User: The target is a DUF6898 domain-containing protein from Pseudomonadota: MASTPQDVIIEFITIGNAVKVTAVCTVTGREVSIVGDPKASKKELENLAVRKLAYVLQKDAEKNAPSGGKGILA

The starting design is an 87-residue minibinder: SRRLFRMLTPRILREIKKEARKAVVLLKKGVNPVVVNMVVDGLNIEATFYRDDNDDSGVYDIWVTVGKDALIMWFDDDDDKLFVPPQ

This is the structural model for those sequences.
């Protein structure tokens, strides 16, 4: 299960004294970004951006899951 | 920072969460970032709250700094929950 790619694109953009790291899920189009310390390694910043994307994707799935909704019709 | 991670007591987390709720209000009004300095249990803590125009997840970045140590947290505004990713 670990290391399976989720078709994620990572983009780094330097903004002044910081870096913006964007992670995009190419399957769903979901995008998140973090602002990181440019002194942190790119691997660490990428890992954080991927973790945030995973959290948000799970949050999205819970909103759309039939068992997770407060549907009266269940 | 593993050192800072170990310093995060329930009281510190509770105070950061309280400030996150207030910061989100300011972030939504266009104040970005929001920087809060607090003293909890003798520690000088700087929390910086960010909003990204491209990120509508309801999840906000918090960079917490104590001295030279820093780490990221996330505040989920929808769930009113603070998440500290493994360091």
């Amino acid at each position: 299960m670990a290391s399976t790619p989720q078709d994620v694109i990572i983009e780094f953009i330097t903004i002044g004294n910081a870096v913006k790291v964007t992670a995009v899920c190419t399957v769903t189009g979901r995008e998140v970004s973090i602002v990181g310390d440019p002194k942190a390694s790119k691997k660490e910043l990428e890992n954080l951006a991927v973790r945030k994307l995973a959290y948000v994707l799970q949050k999205d799935a819970e909103k759309n899951a039939p068992s997770g909704g407060k549907g009266i019709l269940a | 920072s593993r050192r800072l991670f170990r310093m995060l007591t329930p009281r510190i987390l509770r105070e950061i969460k309280k400030e996150a709720r207030k910061a989100v209000v300011l972030l939504k009004k266009g104040v970005n970032p929001v920087v809060v300095n607090m003293v909890v249990d003798g520690l000088n803590i700087e929390a910086t709250f960010y909003r990204d125009d491209n990120d509508d997840s309801g999840v906000y970045d918090i960079w917490v700094t104590v001295g030279k140590d820093a780490l990221i947290m996330w505040f989920d505004d929808d769930d009113d929950k603070l998440f500290v990713p493994p360091q």

Where do they meet?

Advisor: The binder's strands and loops lie against a target strand around S33 to G36 and a helical face carrying L48, R51, K52, Y55, V56 and K59. All structures and binding effects here are computed by a model, not measured.

User: The first step is D61F+D76L. Binder D61 touches target I34 and pairs with K52, while binder D76 hydrogen-bonds to target Y55 and pairs with K59. What happens?

Advisor: Predicted binding is greatly reduced, so the start remains the incumbent, the design each step builds on until another beats it. No reliable pose emerges. Removing two acidic partners of target lysines is a plausible cause.

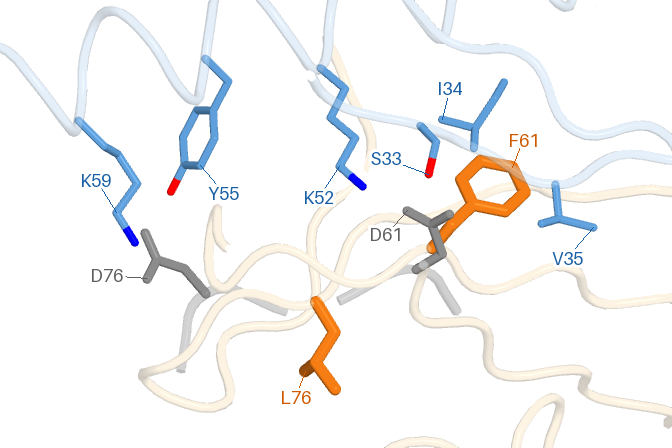
D61F+D76L near target I34, K52, Y55 and K59, with old side chains gray, new ones orange and target residues blue. The close-ups each come from a single predicted structure, whose polar contacts are dashed; the discussion ignores those that don't recur across predictions.

User: What about W74Y? This strand tryptophan rests against target R51 and K52.

Advisor: Predicted affinity is lower. The binder's placement is uncertain, so contacts cannot explain why this aromatic replacement falls short.

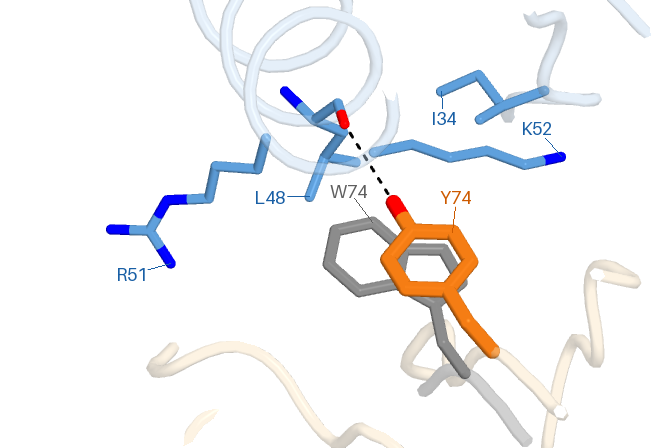
W74Y beside target L48, R51 and K52.

User: And D61W, replacing the strand aspartate beside target I34 and K52?

Advisor: Predicted binding is reduced. Tryptophan touches target I34 and L48 and hydrogen-bonds to the V35 backbone, but the K52 salt bridge disappears, as do hydrogen bonds elsewhere to target S33 and K59. The added packing apparently cannot repay those polar losses.

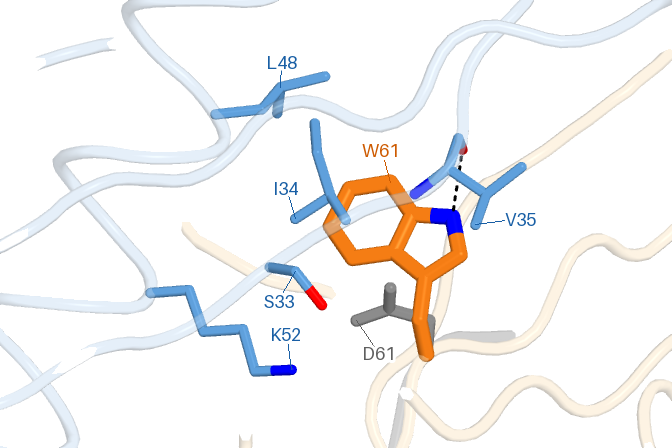
D61W among target I34, V35, L48 and K52.

User: How does W74Y+D78Y fare? Besides the tryptophan on target R51 and K52, it replaces a loop aspartate paired with target K59 and K63.

Advisor: Predicted affinity is much lower, with no dependable pose. The drop exceeds that of W74Y alone, suggesting that losing the acid, or adding a ring there, carries its own cost.

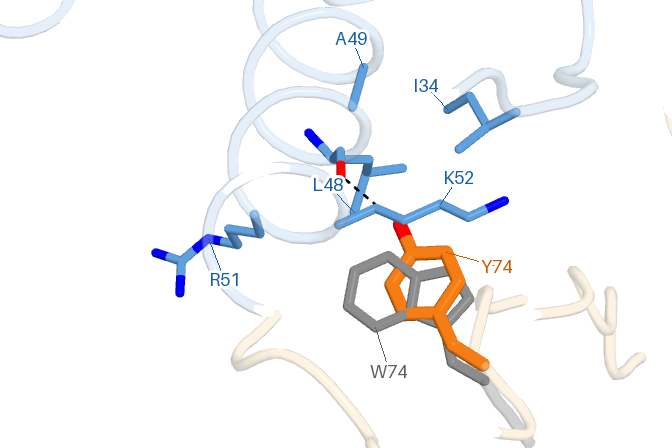
W74Y, from W74Y+D78Y, near target R51 and K52.

User: N54L changes a loop residue that only grazes target K20 and E31. Does it matter?

Advisor: Predicted binding is essentially unchanged. Leucine just brushes target K20, so this position probably contributes little. Ties are not carried forward.

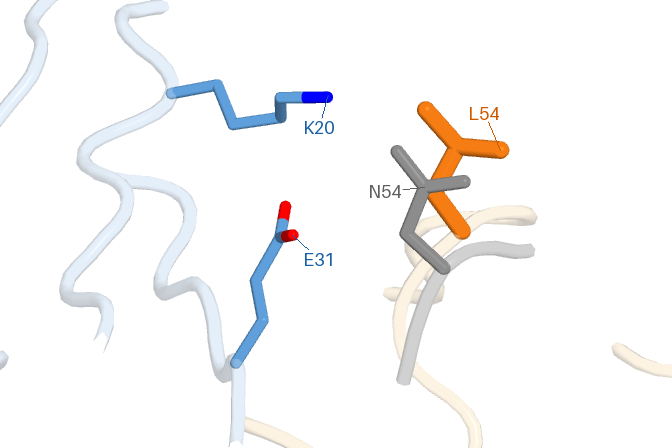
N54L near target K20 and E31.

User: What of D56S+W74Q? The loop aspartate pairs with target R30, and the tryptophan covers target R51 and K52.

Advisor: Predicted affinity is about the same. Serine hydrogen-bonds to target R30, glutamine lies against target K52, and binder D79 gains a salt bridge to target K59. An aromatic ring at 74 thus seems dispensable, at least in this combination.

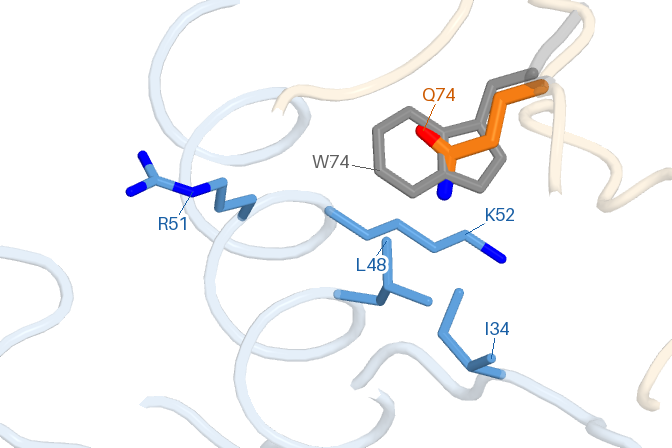
W74Q, from D56S+W74Q, beside target R51 and K52.

User: Consider V59D+D78E. The strand valine nestles against target K52, Y55 and V56, and the aspartate pairs with target K59 and K63.

Advisor: Predicted binding is sharply reduced, and the model finds no trustworthy arrangement. Since D78E preserves charge, burying an acid at the valine's position is the likelier problem, though this step cannot separate them.

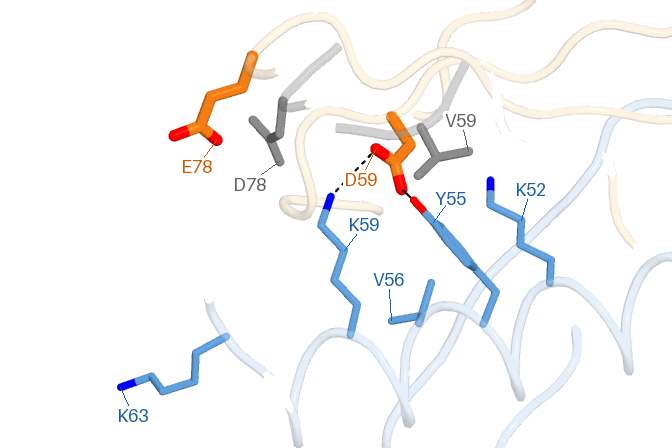
V59D+D78E along target K52, Y55, V56, K59 and K63.

User: What does D55V do? That loop aspartate touches target V32 and forms a salt bridge with K52.

Advisor: It leaves predicted binding roughly unchanged. Valine contacts target E31, and neighboring binder acids lose their salt bridges to target K20 and R30. This loop's charge pairs look negotiable, perhaps because water competes for them.

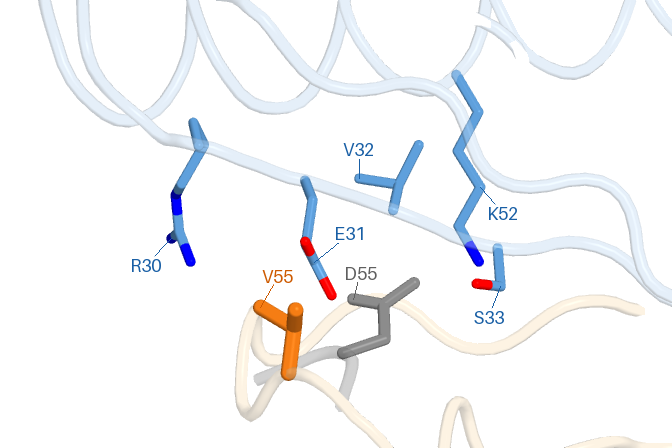
D55V near target E31, V32 and K52.

User: And D55Q, at that same contact with target V32 and K52?

Advisor: Predicted affinity stays about level. Glutamine also lies against target E31. With both polar and nonpolar replacements tolerated, the charge at binder position 55 appears unnecessary.

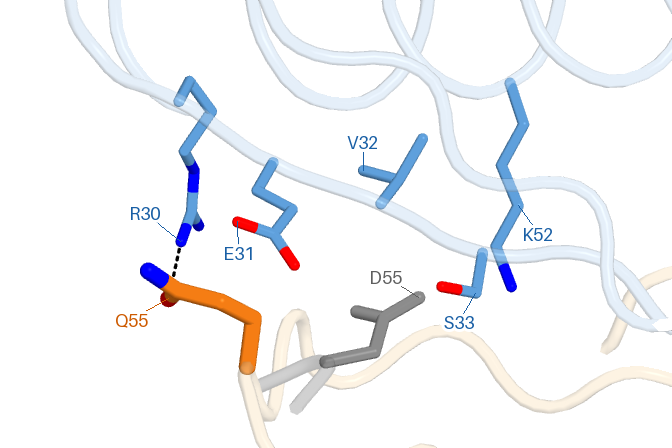
D55Q near target E31, V32 and K52.

User: V59Y puts a ring where valine meets target K52, Y55 and V56. What follows?

Advisor: Lower predicted affinity. The pose is unresolved, but tyrosine may be too bulky to fit against the helix.

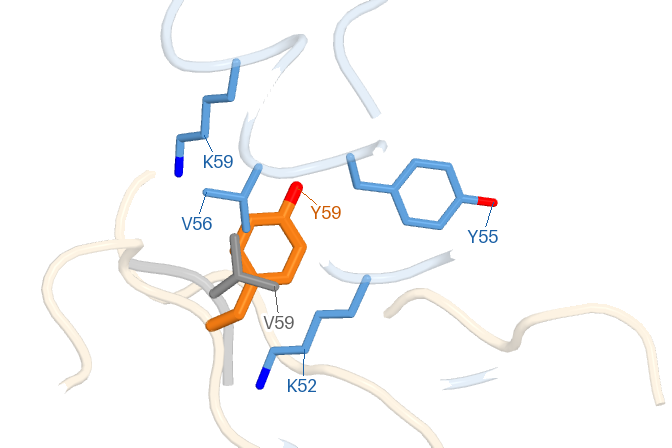
V59Y facing target K52, Y55 and V56.

User: How about V59L, against those same three target residues?

Advisor: Predicted binding is effectively unchanged. Leucine keeps contact with target K52 and Y55, though not V56. Taken together, the variants suggest that this position suits a modest aliphatic side chain.

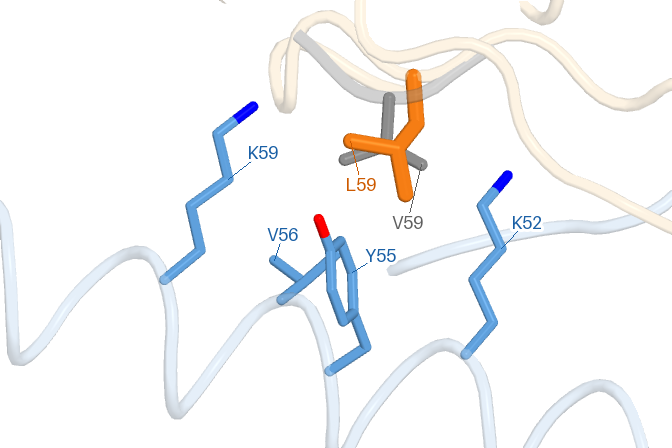
V59L facing target K52, Y55 and V56.

User: Y50W enlarges a strand residue lying on target V35. What is the result?

Advisor: Predicted affinity is similar. Tryptophan covers the same valine, so the larger ring seems to add nothing useful.

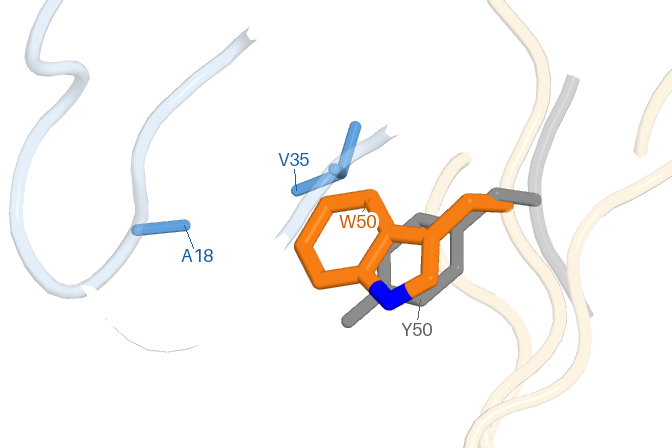
Y50W beside target A18 and V35.

User: In D78R+D79T, the first loop aspartate pairs with target K59 and K63, while the second has no lasting contact. How does it compare?

Advisor: Predicted binding is reduced, without a clear pose. Arginine could be repelled by those lysines, although neither replacement is tested alone.

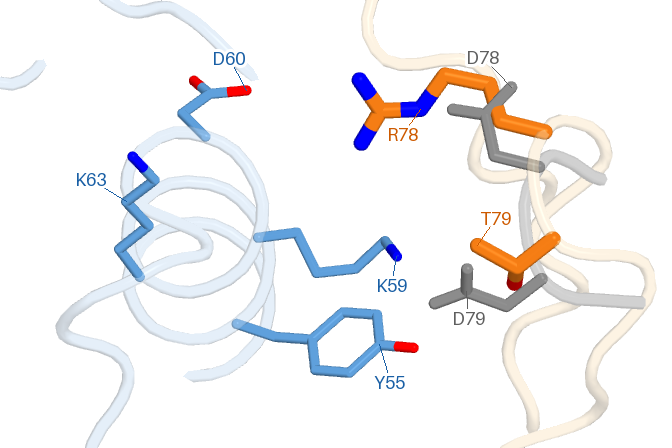
D78R+D79T near target K59 and K63.

User: What about D76M? This strand aspartate hydrogen-bonds to target Y55 and pairs with K59.

Advisor: Predicted affinity comes out lower. Methionine still touches target Y55 but makes neither polar interaction. Binder D79 picks up target K59, apparently without compensating, which argues for an acid at 76.

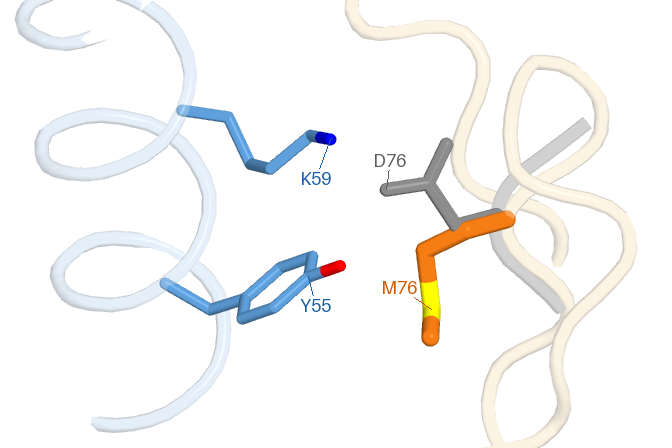
D76M beside target Y55 and K59.

User: I72T replaces a strand isoleucine that contacts target I34 and L48. What happens?

Advisor: Predicted binding is improved, and this becomes the incumbent. Threonine retains target L48 and hydrogen-bonds to the backbone of V35, while binder W63 gives up its own bond to that residue. A small hydroxyl-bearing side chain may be a better partner for this strand's backbone.

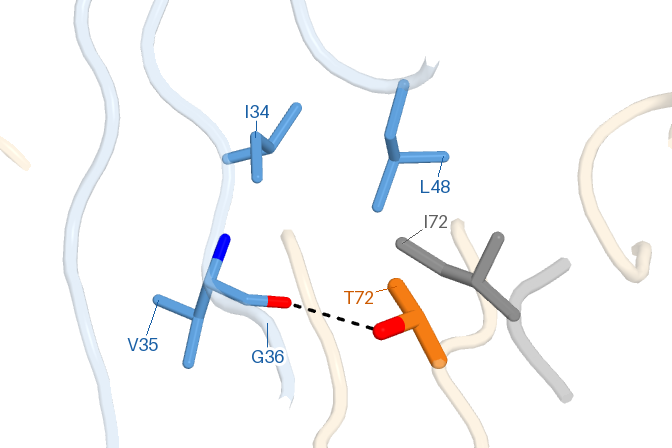
I72T among target I34, V35 and L48.

User: On that background, what does W63L do? The strand tryptophan now lies over target G36 and D37.

Advisor: Predicted affinity is higher, so W63L joins I72T in the incumbent. Leucine stays on target G36, binder A70 reaches target D37, and binder K68 makes a backbone hydrogen bond to target K39. Less bulk may let the neighboring residues settle closer.

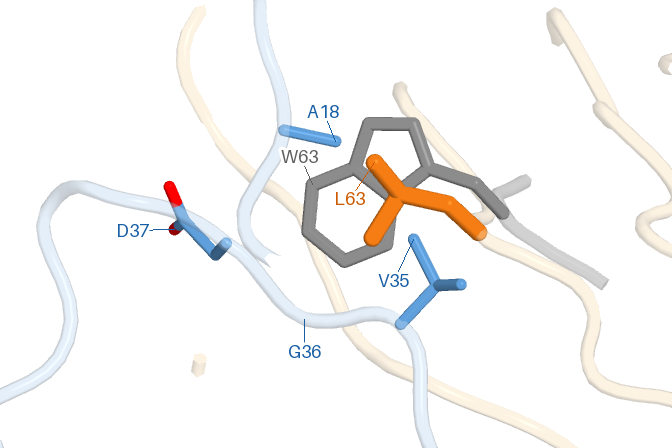
W63L beside target V35, G36 and D37.

User: And D61T+F83V? In the incumbent, binder D61 touches target I34 and V35, bonds to the V35 backbone and pairs with K52. Binder F83, on another strand, touches target Y55.

Advisor: Predicted binding is improved, and both replacements are kept. Threonine hydrogen-bonds to target K52 and the S33 backbone while still touching I34 and V35. Valine stays on target Y55, joined by binder K81. Unlike the aromatics tried at 61, threonine may be compact and polar enough to link strand and helix, but the credit cannot be divided.

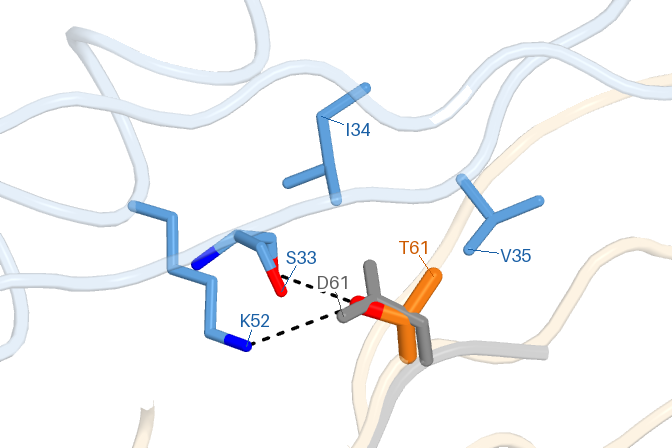
D61T, from D61T+F83V, among target S33, I34, V35 and K52.

User: What about A70Y+T72F, within one strand? The alanine touches target D37, and the threonine bonds to the target's V35 backbone.

Advisor: Predicted affinity is far lower, so the incumbent stands. Tyrosine touches target A40 and hydrogen-bonds to E44, while phenylalanine meets target L45 and L48. The threonine's backbone bond is gone, and binder Y50 and D52 lose target I15 and K20, respectively. Together the rings may shift the binder along the site.

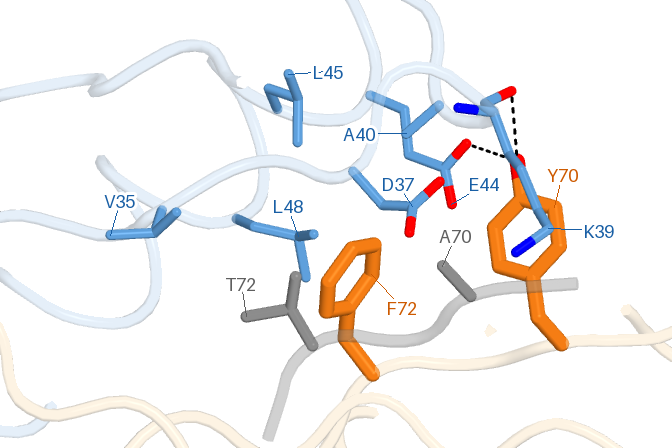
A70Y+T72F near target V35, D37, A40, E44, L45 and L48.

User: Which design is best overall?

Advisor: The one carrying D61T+W63L+I72T+F83V, with a confidently modelled interface and much higher predicted affinity than the start: SRRLFRMLTPRILREIKKEARKAVVLLKKGVNPVVVNMVVDGLNIEATFYRDDNDDSGVYTILVTVGKDALTMWFDDDDDKLVVPPQ

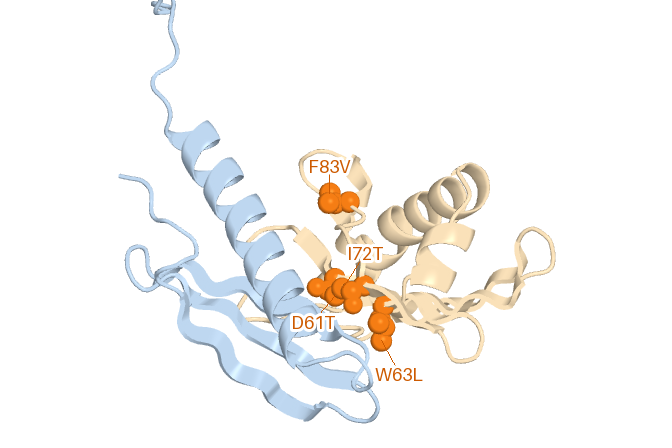
The final complex, with the target pale blue, the binder pale orange and the replaced side chains as orange spheres.

User: What does this target want from a binder?

Advisor: Along the target strand, the predictions favor compact side chains: threonines at binder positions 61 and 72 that hydrogen-bond to the backbone, and leucine over tryptophan at 63. The evidence for T61 comes only alongside V83, which rests on target Y55. Against the helix, they favor valine or leucine at binder position 59 and aspartates at 76 and 78 facing target K59. Binder positions 50, 54 and 55 tolerate the replacements tried.

The predictions argue against aromatics at binder positions 59 and 61, tyrosine at 74, paired rings at 70 and 72, and nonpolar residues at 76. Combined replacements also caution against an acid at 59 or losing the one at 78.